# Nanobody design against bacterial ribonuclease P protein

The nanobody covered a helical face of the bacterial ribonuclease P protein component, where hydrophobic side chains lay among charged ones. All structures and binding outcomes here were computed, with no affinity measurements behind them.

Target sequence: MVPKKQQGLSSGERIKSKKDFDELYSSGKILISSDQKIKAIYLIKENSEKAVKIAAVVSKKLGKAVWRNRVKRLIKEAYRLNKREIISSSINAGKNIKLIFSAYALSEKKNKKIGLNEIVPGVLEALSIIKKTL

Starting nanobody: QLQLVESGGGLVQPGGSLRLSCEASGFTFRLSPMAWYRQAPGKQRELVAFINTDGQAMYADSVKGRFTISRDNAKNTVYLQMNSLRPEDTAIYYCAKFPVYRSPSAETYWGKGTPVTVSS

A model of the two together, with the target as the first chain:
């Protein structure tokens, strides 16, 4: 109900370049949440830029725009409220992390209503697993 | 040693209110995101409310505006204030702790649950 635009990710926290997306899709490690609902594609590099950047990507064939935008919004909100630890871990380990979150076994046909249960556990699980690799 | 103990459930009329409590022990509570789930008969467990370590919350659409999750780090307790209760809120409510950084397990830990019945 309350507009959440002010609580979105900043520009520096988003993957924006085609080069980064291409590298992630070609060389990224793949993680599927245990509930099969969230997929994460990620890369971890050692470099001087100690940052975590994300994108939420939902294919057009999974549902109408309203449905897809809700999935993206929930993913970003779940990340934003839980990003402190992975950012802290990135800094402490001297690592740069880029990751794409996407829907895996979710579609508007199968999951007309999308809520916290479909998104939050998988996002948190992915973050926990990636943190352990650092 | 790790324990989540829910309380405050019961029988209530539609339109009524209940406040659930979950006392936590055996981990560093202030560093853990917490949640309330519910499971109605014949249905899968549903995440109802989530709260991060700073007290910011997310809610399922079905309860937004009626339920409020909060935490008291001094008491190691998470709460769920449930107002304007409806029969479809009838379920067993579970407190949940999400995995923390460097945990040997990536699994969510669950309490025993507290039953809530909303009946006319």

Residues were numbered sequentially along each chain, not by an antibody scheme. Each candidate was made from the running best, initially the starting nanobody, and compared with it.

## D54E and F98W

The binder's Asp54, in CDR2, formed a salt bridge with target Arg84, while Phe98 in CDR3 rested on target Leu124. With both enlarged, the candidate scored far below the start and was dropped. No reliable pose emerged; either side chain may have outgrown its space.

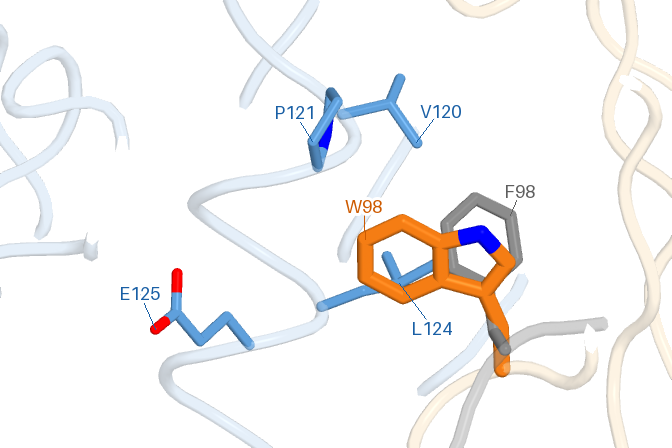
F98W beside target Val120, Pro121 and Leu124, with the old side chain gray, the new one orange and target residues blue. Only one of the repeated predictions is pictured each time, with dashes for its possible hydrogen bonds; some don't hold up in repeat predictions, and the text doesn't count them.

## M58K and P99T

Met58 in CDR2 lay against target Glu77, Ala78, Leu81, Leu116 and Val120, and Pro99 in CDR3 grazed target Ser128. Predicted binding was greatly reduced, so the start was kept. The complex could not be modelled confidently, perhaps because lysine brought a charge into a mostly hydrophobic patch.

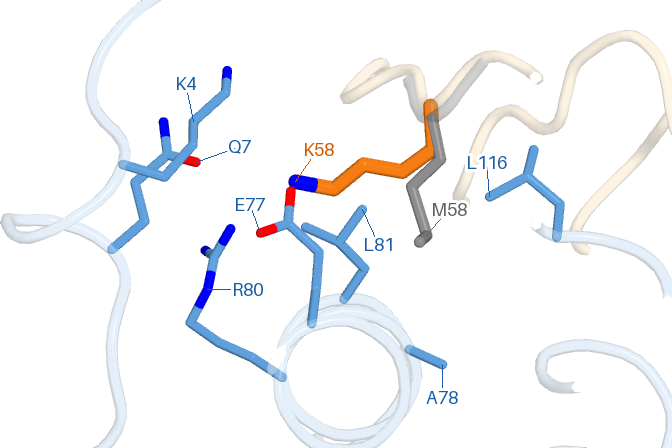
M58K overlaid on the earlier pose, near target Glu77, Ala78, Leu81 and Leu116.

## Q56D and Y101L

Gln56 in CDR2 touched target Leu81, and Tyr101 in CDR3 touched target Lys131. The candidate scored about level with the start, which remained the running best. Aspartate kept the Leu81 contact, while leucine only brushed several target residues, including Ser128 and Ile129. Neither original side chain seemed essential here.

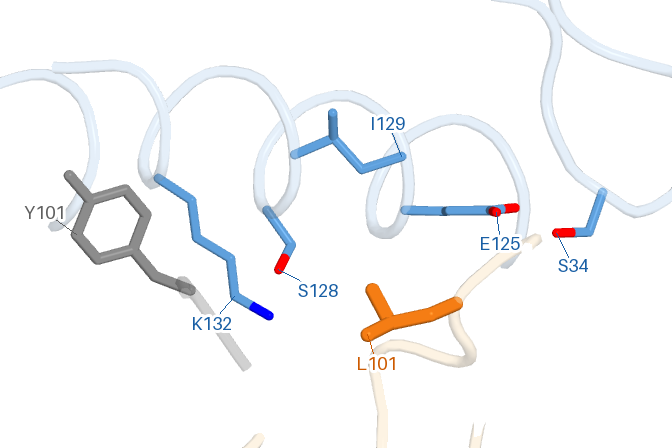
Y101L near target Ser128, Ile129 and Lys132, with the old binder overlaid on the new pose.

## A106L and T108I

Neither Ala106 nor Thr108, both in CDR3, had a consistent target contact. This candidate scored far above the start and became the running best.

Leu106 now met target Ile129 and Lys132, and Ile108 met target Pro121. An unfavorable approach between binder Lys64 and target Arg73 also disappeared. The larger hydrophobic side chains probably extended the buried surface along the helix, though their contributions could not be separated.

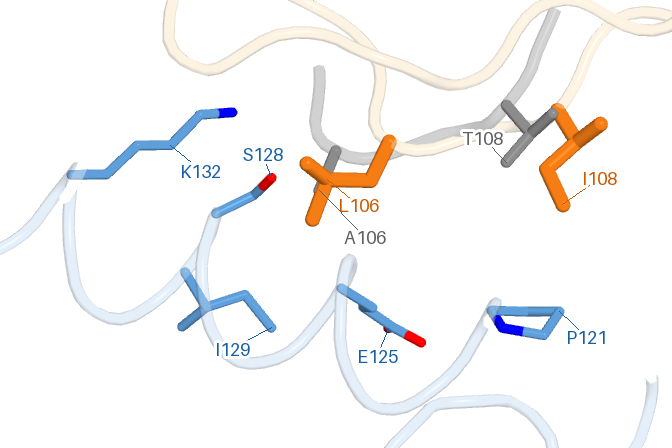
A106L and T108I beside target Pro121, Ile129 and Lys132.

## L31R and P104L

Leu31 in CDR1 lightly touched target Glu85, as Pro104 in CDR3 did target Lys132. The pair scored far below the running best and was discarded. It gave no dependable pose, and such faint original contacts did not explain the loss.

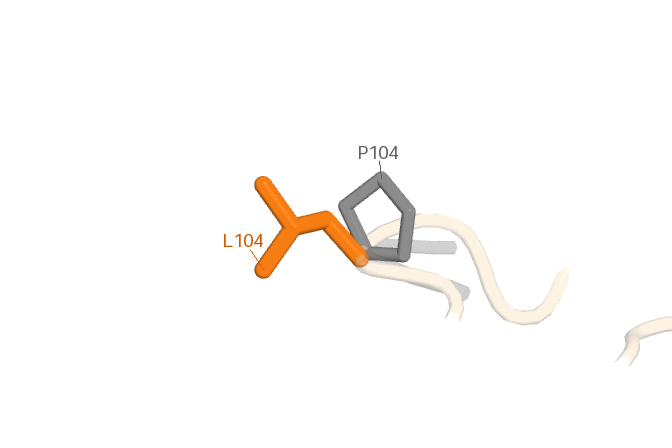
P104L overlaid on the earlier pose, with no target residue close enough to draw.

## D54S and L106F

Binder Asp54 paired with target Arg84, and binder Leu106 contacted target Ile129 and Lys132. Predicted binding was essentially unchanged, and neither change was kept. Serine hydrogen-bonded to Arg84, phenylalanine lay on target Leu124 and Glu125, and binder Phe98 lost contact with target Val120. Gains and losses may have roughly cancelled.

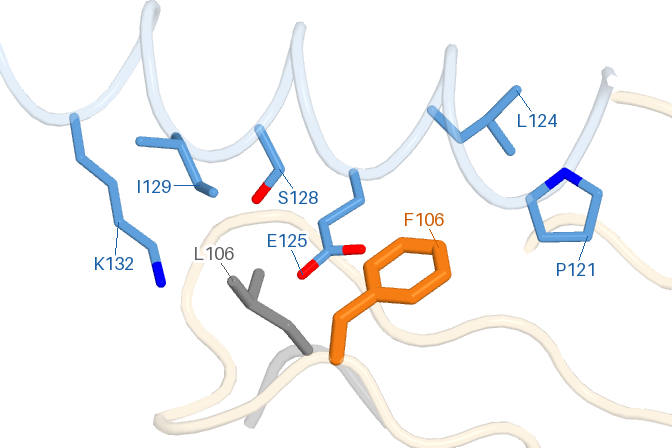
L106F among target Leu124, Glu125, Ile129 and Lys132.

## G55K and A57Y

In CDR2, Gly55 had no lasting target contact and Ala57 just reached target Leu81. The changes sharply reduced predicted binding and were rejected. The binder could not be placed with confidence; possibly this turn needed small residues or glycine's backbone freedom.

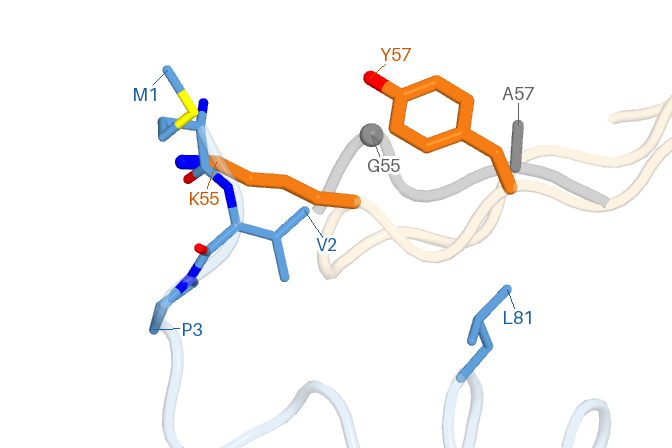
G55K and A57Y overlaid on the earlier pose, near target Met1, Val2, Pro3 and Leu81.

## R102S, P104S and E107K

Of CDR3 residues Arg102, Pro104 and Glu107, only the proline had even a glancing contact, with target Lys132. The candidate scored above the running best and replaced it. Ser102 brushed target Lys131, Ser104 brushed Lys132, and Lys107 found no steady partner. These contacts explained little, although removing an arginine near two target lysines, or freeing the loop from proline, may have helped.

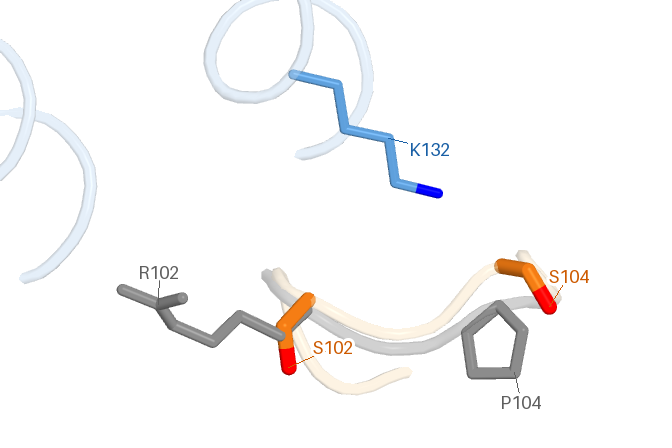
R102S and P104S near target Lys132.

## F50H and Y101P

Phe50 in CDR2 sat against target Asn82, Val120 and Leu124. Binder Tyr101 by now hydrogen-bonded to the Asn82 backbone and touched target Glu85, Leu127, Ser128 and Lys131. Predicted binding was much reduced, and the running best stood.

Histidine retained only Val120 and proline only Glu85. Binder Pro33 also lost target Leu124, and binder Phe98 lost Val120, suggesting that the hydrophobic center had loosened.

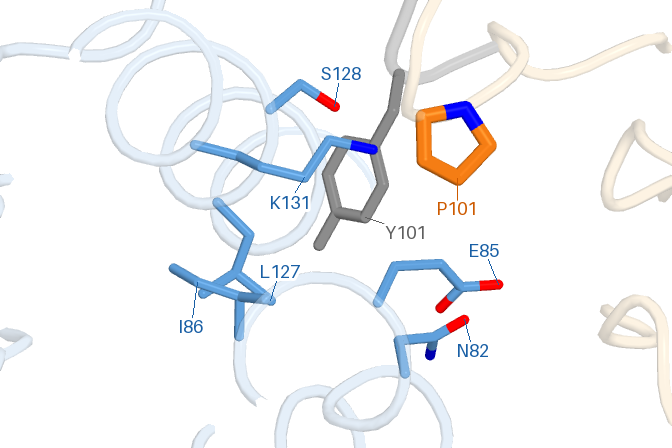
Y101P beside target Asn82, Glu85, Leu127 and Lys131.

## S104P and L106A

These changes restored two starting residues in CDR3, where Ser104 grazed target Lys132 and Leu106 rested on target Ile129. The candidate scored below the running best and was set aside. Proline made no stable contact, and alanine only skimmed target Ser128 and Lys132, probably being too short to reach Ile129.

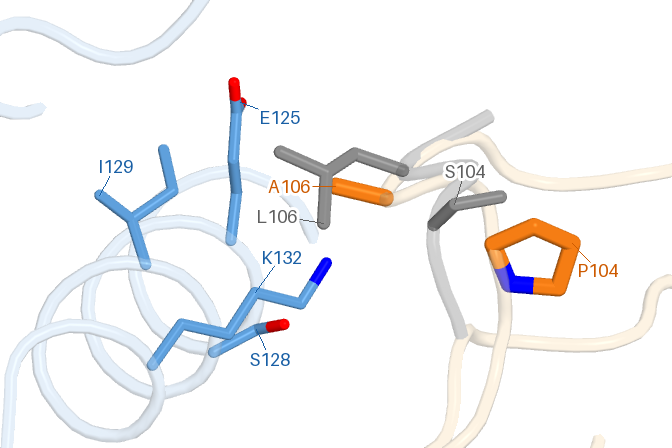
S104P and L106A near target Ser128, Ile129 and Lys132.

## M58L and L106A

Binder Met58 occupied the patch around target Ala78, Leu81 and Val120, while binder Leu106 met target Ile129. Predicted binding was reduced, so both original residues stayed. Leu58 touched target Glu77, Leu81 and Leu116 but missed Ala78 and Val120, and Ala106 merely grazed target Glu125. Shorter reach at either site could have caused the decline.

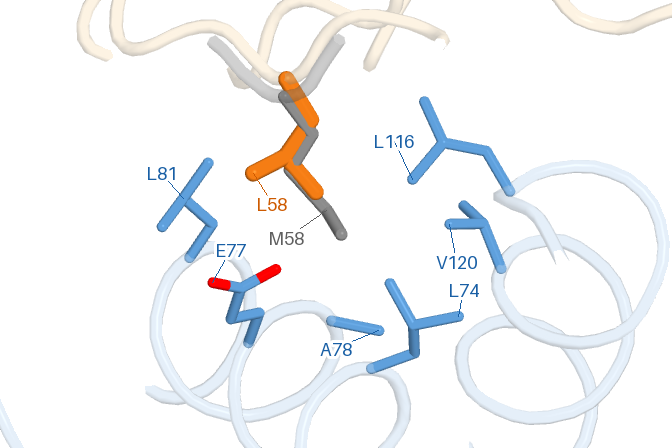
M58L among target Glu77, Ala78, Leu81, Leu116 and Val120.

## N52Q, Y59L and F98L

In CDR2, Asn52 hydrogen-bonded to the backbone of target Leu81, and Tyr59 brushed target Leu116. Binder Phe98 covered target Val120, Pro121 and Leu124. The candidate scored far below the running best and was not retained. Without a trustworthy pose, a disrupted hydrogen bond and lost aromatic packing remained only possible causes.

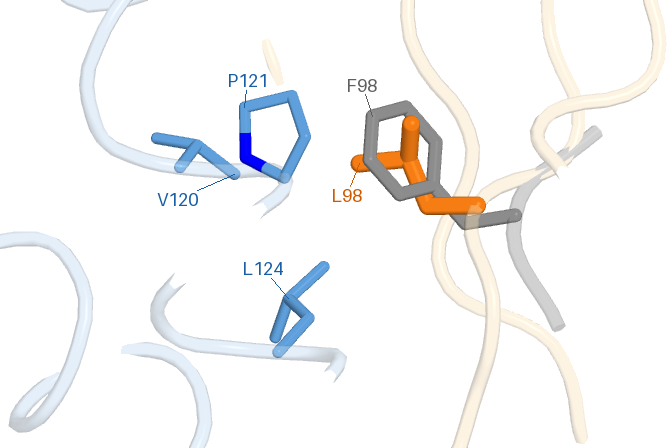
F98L beside target Val120, Pro121 and Leu124.

## V100S and Y101L

Val100 in CDR3 had no steady target contact, whereas neighboring Tyr101 bonded to the backbone of target Asn82 and lay against target Glu85, Leu127, Ser128 and Lys131. Predicted binding improved, and both changes were carried forward.

Ser100 remained unengaged, while Leu101 touched Glu85 and Lys131 and hydrogen-bonded to the latter through its own backbone. Y101L had earlier brought no gain alongside Q56D, so the benefit may have depended on V100S or the remodelled loop.

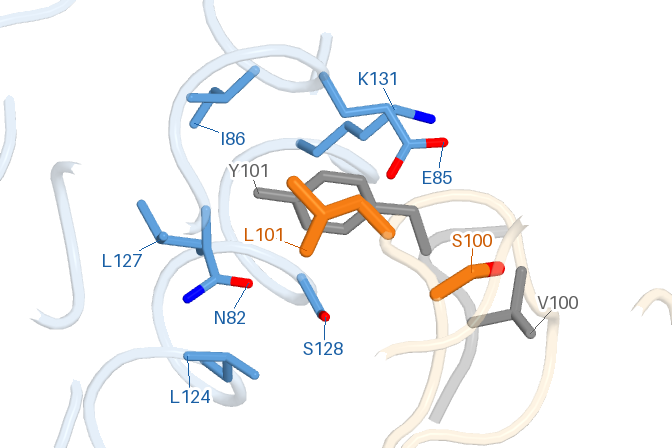
V100S and Y101L near target Asn82, Glu85 and Lys131.

## Q56W, M58G and L106V

The binder's Gln56 touched target Leu81, its Met58 filled the adjoining hydrophobic patch, and its Leu106 contacted target Ile129. Scoring far below the running best, this candidate was dropped. Its pose was uncertain. Removing the methionine side chain plausibly left a cavity, but the other changes could also have contributed.

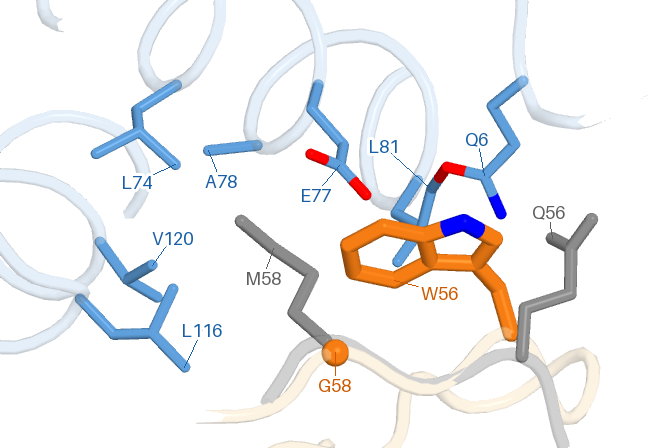
Q56W and M58G overlaid on the earlier pose, near target Ala78, Leu81, Leu116 and Val120.

## L106I and I108L

In CDR3, Leu106 lay on target Ile129 and Ile108 on target Pro121. Swapping the isomers reduced predicted binding, leaving the running best in place. Ile106 kept Ile129 and added target Glu125, but Leu108 lost steady contact. Side-chain shape, perhaps especially at position 108, appeared to matter beyond hydrophobicity.

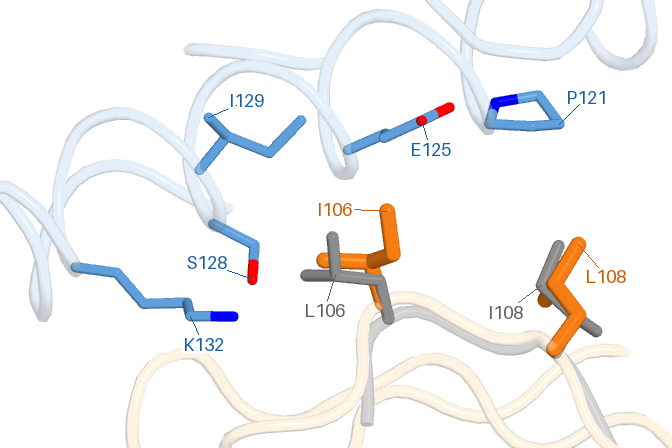
L106I and I108L beside target Pro121, Glu125 and Ile129.

## D54W and L101K

Binder Asp54 held the salt bridge to target Arg84, and binder Leu101 contacted target Glu85 and Lys131. Predicted binding was heavily reduced, and the changes were discarded. No convincing pose was found. Tryptophan may have been too bulky beside Arg84, or the new lysine may have been repelled by Lys131.

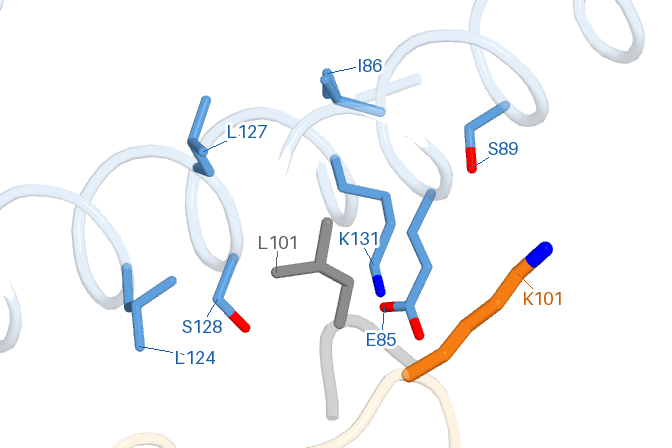
L101K near target Glu85, Leu127 and Lys131.

## The final design

The overall best carried V100S, Y101L, R102S, P104S, A106L, E107K and T108I, all in CDR3. It scored far above the start, with a confidently predicted interface in which the backbones of binder Ser103 and Ser104 also hydrogen-bonded to target Lys132.

Final sequence: QLQLVESGGGLVQPGGSLRLSCEASGFTFRLSPMAWYRQAPGKQRELVAFINTDGQAMYADSVKGRFTISRDNAKNTVYLQMNSLRPEDTAIYYCAKFPSLSSSSLKIYWGKGTPVTVSS

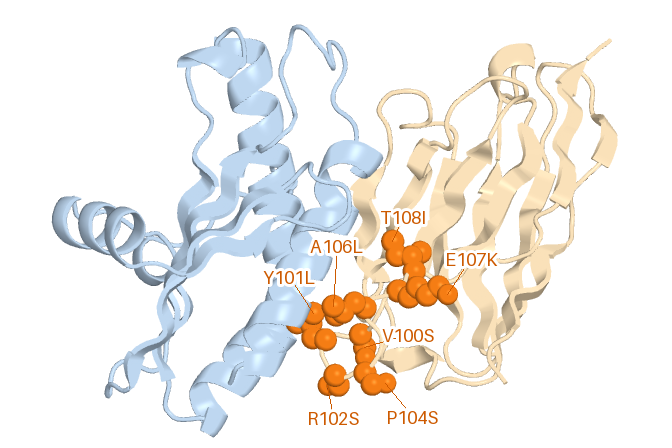
The final complex, with the target pale blue, the binder pale orange and side chains differing from the start as orange spheres.

## What the target wanted from a binder

The predictions favored a hydrophobic center, with binder Leu47, Phe50, Met58 and Phe98 covering the surface around target Leu81, Leu116, Val120 and Leu124. Around it, binder Asn52 bonded to the Leu81 backbone, and binder Asp54 and Asp61 paired with target Arg84 and Arg70. Serine, also small and polar, was tolerated at position 54 in one candidate.

In CDR3, they favored a large hydrophobic residue at 106, such as leucine against target Ile129, and isoleucine at 108 against target Pro121. Leu101 within a serine-rich loop suited the edge formed by target Lys131 and Lys132.

Because changes always came in groups, the warnings about individual positions were inferences. The predictions disfavored candidates that charged or shortened binder Met58, replaced Phe50 or Phe98, added bulk across positions 54 to 57, put proline or lysine at 101, or shrank Leu106.